Mutational series of a 69-residue minibinder against ribonuclease VapC

Target, ribonuclease VapC from Actinomycetes: MIYLDTAALVKLIRHEAESAALVDWLDERQGTVLVTSTLAEVEVSRALLRSDPGLLTDVPAVMARVAKYEIDDVVRRTAAAYPSPDLRSLDAIHLATAHAVFGRQLTSFVTYDKRLLAVAEALGLPTDSPGAAGPATP

Starting binder: NPLEGVDEEELRRYFMERYGGQIAAVFEAFDERLEAAESEERIAHARRFFETLMNHMIEQAAAYLKANR

Predicted structure:
């Protein structure tokens, strides 16, 4: 499975510098299930309402392509238990959903947030940021 | 109805062709989680994991067939 955070999902709706690379990267992986948190249903709409409200009509079609996992007791406990004080609550929910729910079945955790990438890598999650500027590998 | 107008044999064939590897991984992960589950909460978590992924893959397969027929 490929986990897409909110920023990655927004790039599939709003055209950004990384959007073409992300689309191509996903097209190369069409047999893999796309997953996210139900939190992303809220965050994507809130982000687009703020920046590009005319794109809100495109949200349902993009979100329908992604399996959305509920913020259940396992996700909440895992998110609350991360030791990093700098990990924001919403990022912790994305990370817990990717790590505690999908774990070993996850082929990539896709985010463009450098802080969240660092935490995911420290947990041993595979990560990608298709089209991101700079070195792709450490 | 996401399955309305979709031929069941065609759906089953496409579903297995497109998602066969992921289906196997989801069943294996589901079995591992059930075997390790020590509480009703962990059993519910394992079931939710399985249902979320399987339902989504079925719906995606049905949507593809409707769009291409």
């Amino acid at each position: 499975m490929i986990y897409l955070d909110t920023a990655a999902l927004v790039k599939l709706i709003r055209h950004e510098a990384e959007s073409a690379a992300l689309v191509d990267w996903l097209d190369e992986r069409q047999g893999t299930v796309l997953v996210t948190s139900t939190l992303a249903e809220v965050e994507v709409s809130r982000a687009l309402l703020r920046s590009d409200p005319g794109l809100l009509t495109d949200v349902p079609a993009v979100m329908a392509r992604v399996a959305k996992y509920e913020i259940d007791d396992v996700v909440r406990r895992t998110a609350a238990a991360y030791p990093s004080p700098d990990l924001r609550s919403l990022d912790a929910i994305h990370l817990a959903t990717a790590h505690a729910v999908f774990g070993r079945q996850l082929t990539s955790f896709v985010t463009y947030d450098k802080r969240l990438l660092a935490v995911a890598e420290a947990l041993g999650l595979p990560t990608d940021s298709p089209g991101a500027a700079g070195p792709a590998t450490p | 109805n996401p399955l309305e107008g979709v031929d069941e044999e065609e759906l089953r064939r496409y579903f297995m062709e497109r998602y066969g590897g992921q289906i196997a991984a989801v069943f294996e992960a589901f079995d591992e989680r059930l075997e390790a589950a020590e509480s009703e909460e962990r059993i519910a978590h394992a079931r939710r994991f399985f249902e979320t992924l399987m339902n989504h893959m079925i719906e995606q397969a049905a949507a593809y067939l409707k769009a291409n027929r």

The site on VapC comprised strand residues including M1, A67 and Y69, the Q30–V33 loop, helical residues including R65, V74, R77, V101 and F102, and the loop bearing R104 and Q105. The binder faced it with two helices. All structures and binding changes were predicted computationally, and none was confirmed experimentally. Each variant was made from, and compared with, the best design so far, called the incumbent. Mutated positions always belong to the binder.

Variant 1 combined R to W at position 33 with H to Y at position 56. R33, in helix 1, had hydrogen-bonded to target Q105 and the V101 backbone, and H56, in helix 2, to the backbone of target R65 and A67. Predicted binding was far weaker. No reliable complex emerged; bulkier rings may have disrupted either set of bonds.

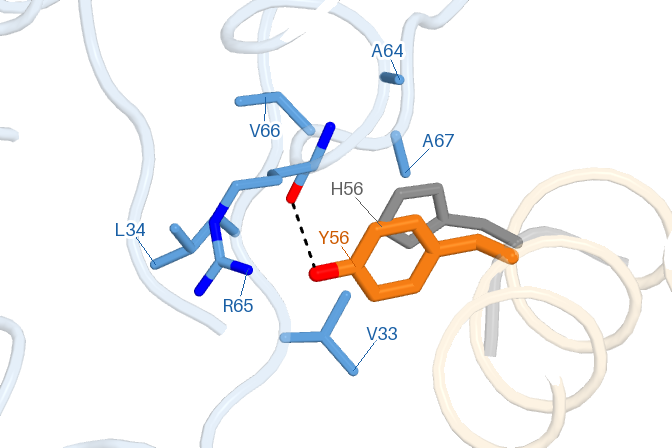
H to Y at position 56 (old side chain gray, new orange), with target residues including R65, V66 and A67 in blue. Only one of the repeated predictions is pictured each time, with dashes for its possible hydrogen bonds; the description keeps to bonds found in a majority of the models.

Variant 2 changed Q to N at position 22 and L to Y at position 53. Q22, in helix 1, had rested against target T32 and V33, and L53, in helix 2, against target M1 and F102. The modelled interaction became much weaker. The binder could not be placed with confidence, perhaps because tyrosine crowded a nonpolar patch or asparagine lacked reach.

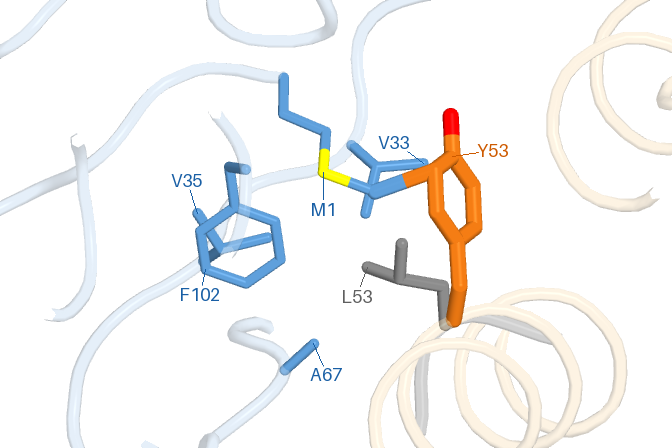
L to Y at position 53, near target M1, V33 and F102.

Variant 3 changed Y to D at position 19, where the helix 1 tyrosine had touched target V33. Predicted binding was essentially unchanged, and the incumbent stayed. Aspartate made no lasting contact, but new hydrogen bonds from binder E32 to target Q105 and binder R33 to the target F102 backbone may have offset the losses.

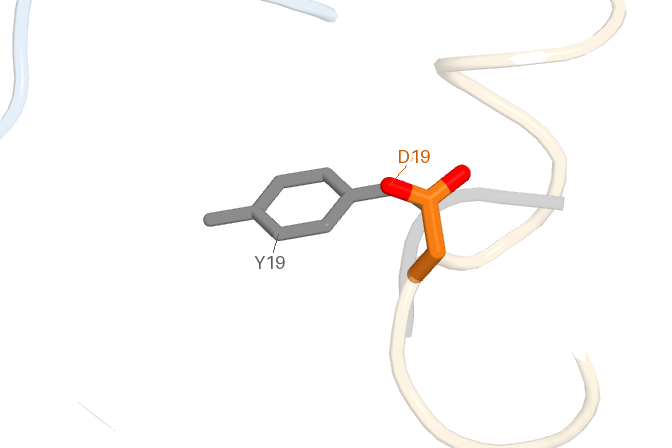
Y to D at position 19, with the old binder overlaid on the new pose and no target residue close enough to draw.

Variant 4 paired R to N at position 18 with A to P at position 24, both in helix 1. Only R18 had contacted the target, at Q30. The pair was predicted to impair binding. Neither new residue engaged VapC; the lost contact or proline's tendency to break helices could have been responsible.

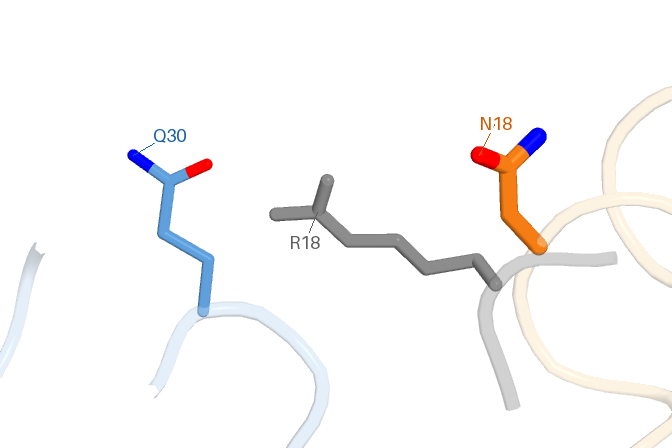
R to N at position 18, near target Q30.

Variant 5 changed Q to E at position 22, beside target T32 and V33. It was predicted to bind more tightly and became the incumbent. Glutamate kept those contacts, reached target M1, and hydrogen-bonded to the M1 and V33 backbone. A carboxylate with glutamine's reach probably suited these backbone donors better than an amide did.

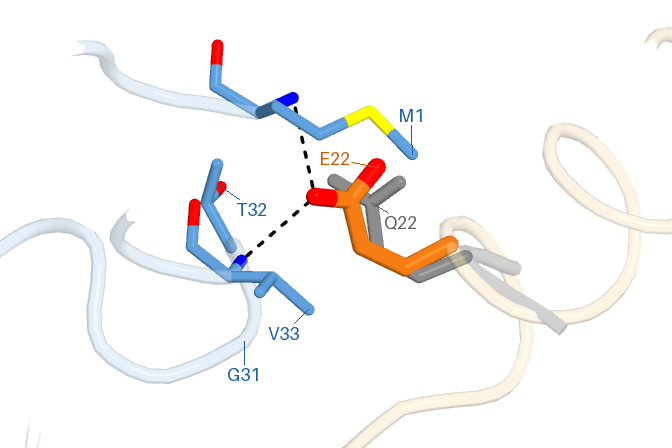
Q to E at position 22, with target M1, T32 and V33.

Variant 6 changed E to D at position 10, A to G at 29, L to M at 34 and R to D at 42. A29 had leaned on target Q105 and R42 on target V74; the others had no stable partner. The modelled interaction strengthened, and all four mutations were carried forward. G29 only grazed Q105, which gained a hydrogen bond from binder E32, while binder V26 reached target M1. Removing the methyl group may have let helix 1 settle closer, although this variant alone could not assign credit.

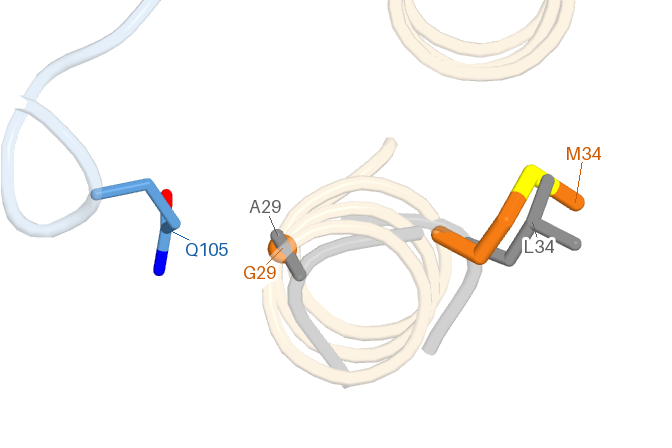
A to G at position 29 and L to M at 34, with target Q105.

Variant 7 changed R to A at position 12, E to Q at 22, G to A at 29 and D to R at 31. E22 had bonded to the backbone of target M1 and V33, G29 had skimmed target Q105, and the others had no persistent contacts. The set was predicted to diminish binding. Q22 lost M1, and A29 pressed on Q105, which lost its bond to binder E32. The two reversions were the likeliest causes.

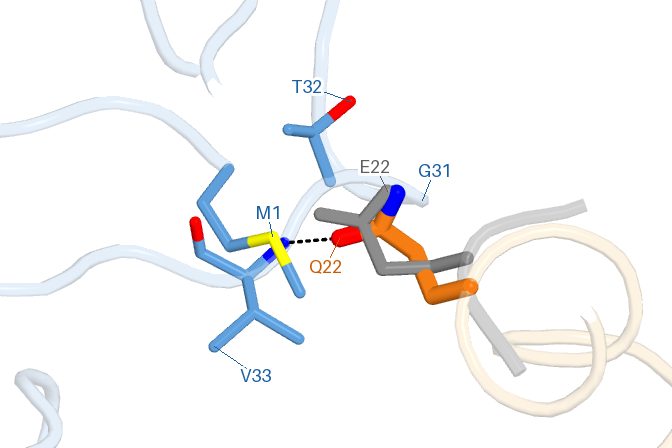
E to Q at position 22, beside target M1, T32 and V33.

Variant 8 combined E to R at position 22 with E to F at position 32. E22 had held the target backbone, while E32 had formed a salt bridge with target R104 and a hydrogen bond with Q105. Predicted binding fell sharply. Arginine bonded to the target Q30 backbone instead, and phenylalanine merely lay against R104. Presumably neither could replace a carboxylate's hydrogen-bond acceptors.

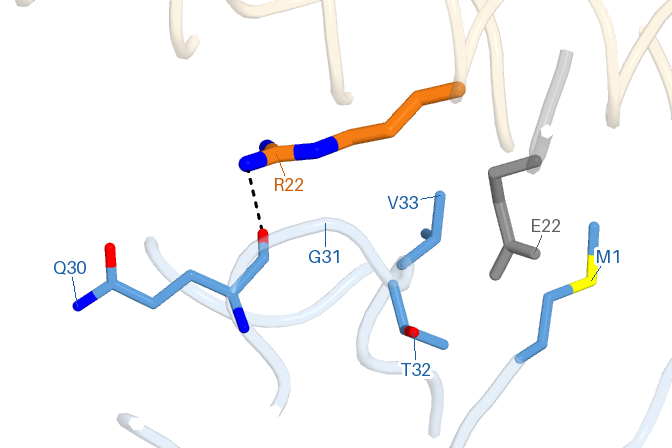
E to R at position 22, with target M1, Q30, G31 and V33.

Variant 9 changed R to Y at position 18, E to D at 22, F to N at 49 and T to S at 52. On the target, R18 had bonded to the Q30 backbone and E22 to that of M1 and V33, while F49 had covered V101 and F102, and T52 had touched Y69. It was predicted to bind far more weakly. No dependable pose was found. Losing hydrophobic cover at 49 was one plausible cause among several.

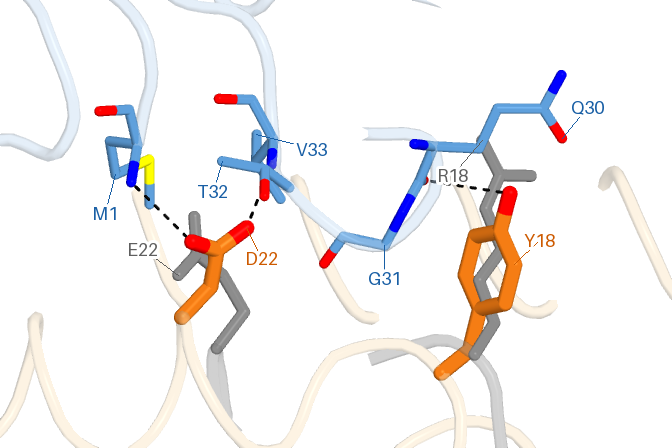
E to D at position 22 and R to Y at 18, near target M1, Q30 and V33.

Variant 10 changed R to M at position 33, where arginine had hydrogen-bonded to target Q105 and the V101 and F102 backbone. The modelled interaction weakened. Methionine only brushed V101, suggesting that the carbonyls at this helix end called for a hydrogen-bond donor.

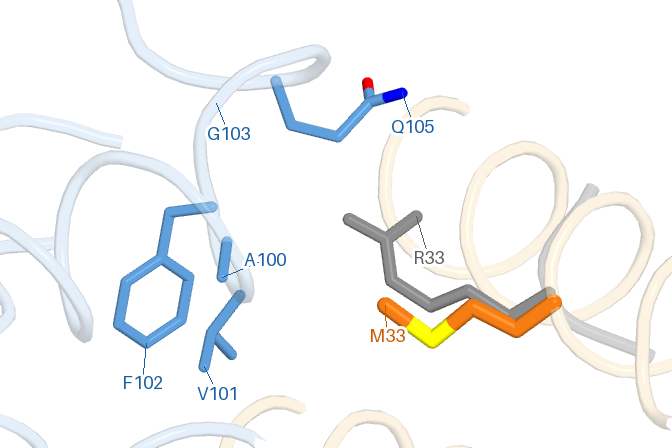
R to M at position 33, with target V101, F102 and Q105.

Variant 11 changed M to L at position 57, a helix 2 contact with target V33. This was predicted to impair binding severely. Leucine scarcely reached V33, and binder R18, Y19 and E22 each lost a contact. Methionine's longer, unbranched chain probably fitted this spot better.

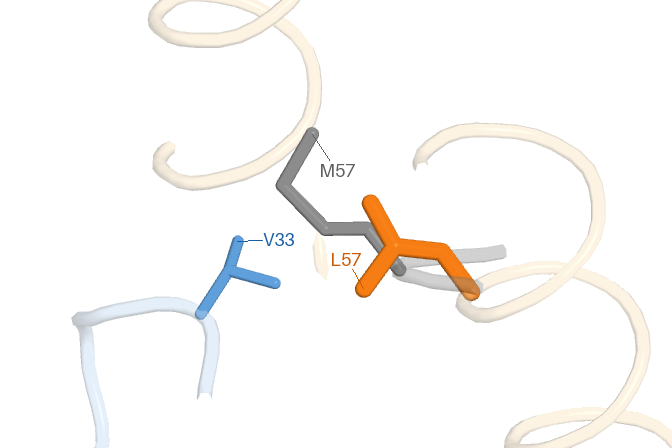
M to L at position 57, beside target V33.

Variant 12 changed L to A at position 53, which had nestled against target M1 and F102. Predicted binding was far weaker. The model gave no trustworthy complex, possibly because alanine left a cavity in the hydrophobic centre of the interface.

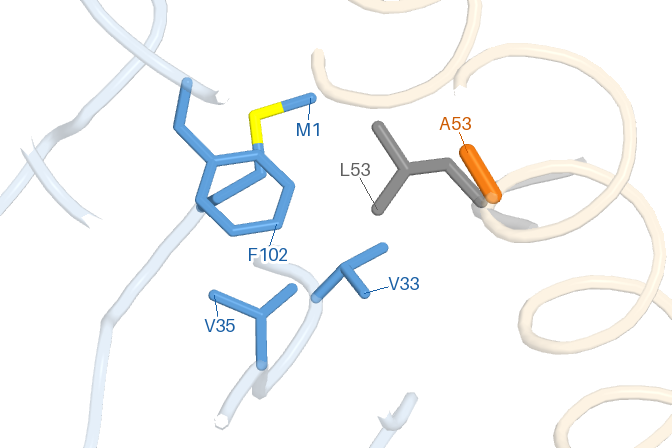
L to A at position 53, overlaid on the earlier design's pose, with target M1, V33, V35 and F102.

Variant 13 changed V to L at position 6, E to D at 22, V to A at 26 and M to I at 57. Loop residue V6 had no regular partner; E22 and V26 had contacted target M1, and E22 and M57 target V33. The modelled interaction grew much weaker. D22 and I57 still met V33, but neither D22 nor A26 reached M1, so shortening them may have contributed.

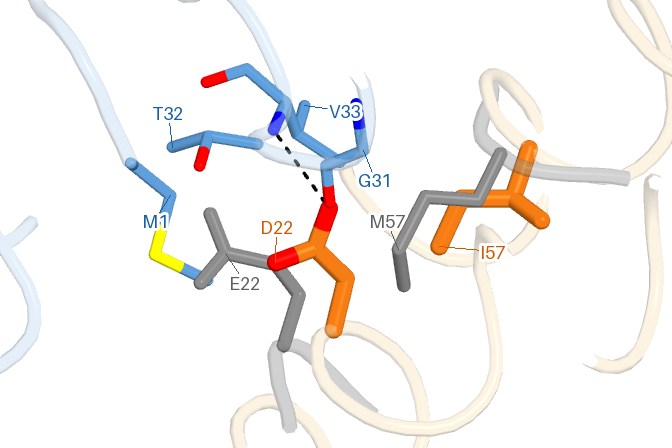
E to D at position 22 and M to I at 57, with target M1, T32 and V33.

Variant 14 changed Y to R at position 19, whose ring had lain against target G31 and V33. It was predicted to bind much more weakly. Arginine found no stable partner, and binder R18 and E22 lost their backbone bonds to target Q30 and M1, respectively. Because aspartate had been tolerated before E22 was present, positive charge disturbing these neighbours may have mattered more than losing the ring.

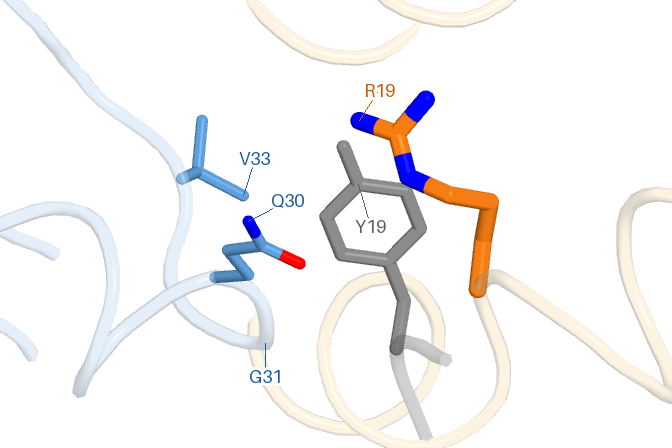
Y to R at position 19, near target Q30, G31 and V33.

Variant 15 changed G to A at position 29, where glycine had hardly met target Q105. The mutation was predicted to diminish binding. Alanine sat against Q105, while binder E32 lost its bond to that residue and binder V26 lost target M1. This single reversion supported the idea that glycine allowed a closer approach.

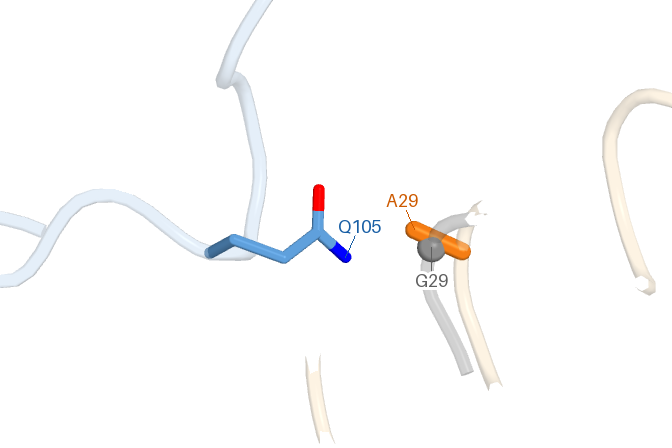
G to A at position 29, beside target Q105.

Variant 16 changed E to A at position 22, the partner of the target M1 and V33 backbone. Predicted binding weakened. Alanine made only glancing contact with target G31 and V33, consistent with a contribution from glutamate's hydrogen bonds.

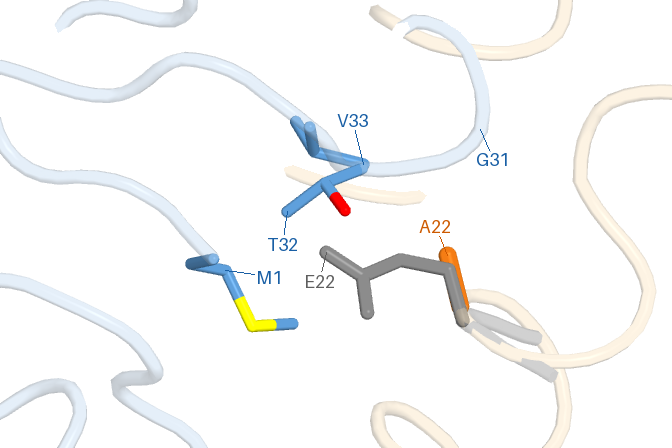
E to A at position 22, with target M1, G31 and V33.

Variant 17 combined F to L at position 15 with L to V at position 53. F15 had no sustained contact, whereas L53 had touched target M1 and F102. The pair was predicted to boost binding and was retained. Valine kept both partners and added target V33, and binder E41 regained a salt bridge with target R77. Valine's compact branching may have fitted the patch better, though an indirect effect of L15 could not be excluded.

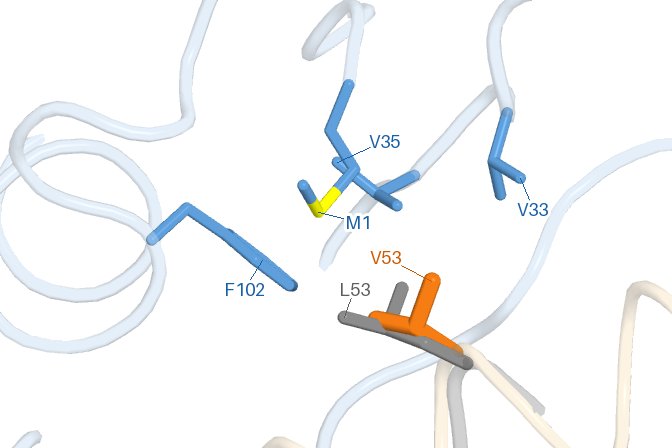
L to V at position 53, with target M1, V33, V35 and F102.

Variant 17 was the best overall and was predicted to bind far more tightly than the start. It carried D10, L15, E22, G29, M34, D42 and V53 in a confidently modelled complex.

Final binder: NPLEGVDEEDLRRYLMERYGGEIAAVFEGFDERMEAAESEEDIAHARRFFETVMNHMIEQAAAYLKANR

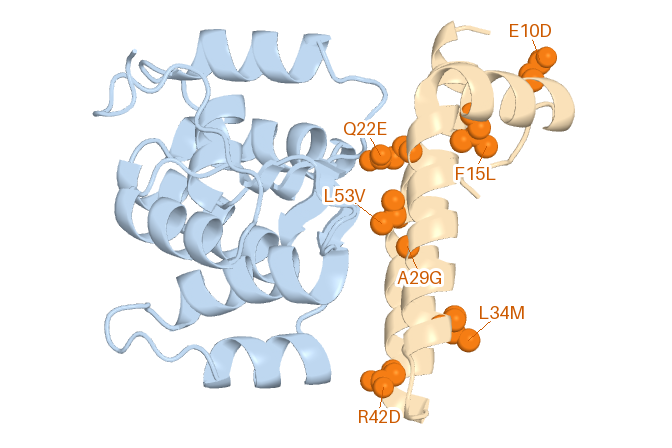
The final complex, with the target pale blue, the binder pale orange and side chains differing from the start as orange spheres.

The predictions favored a hydrophobic centre, with binder F49, V53 and M57 covering target M1, V33, V101 and F102. Position 53 suited a medium-sized aliphatic residue, and 57 suited methionine. On either side, they favored side chains that hydrogen-bond to the target backbone, glutamate at 22 as acceptor and arginine at 33 as donor, together with glycine at 29 opposite target Q105. Binder H56 also bonded to the target backbone, and binder E28 and E32 paired with target R104, E41 with target R77 and R48 with target D72, although none of these was tested alone. The predictions argued against alanine at 22, 29 or 53, arginine at 19, methionine at 33 and leucine at 57.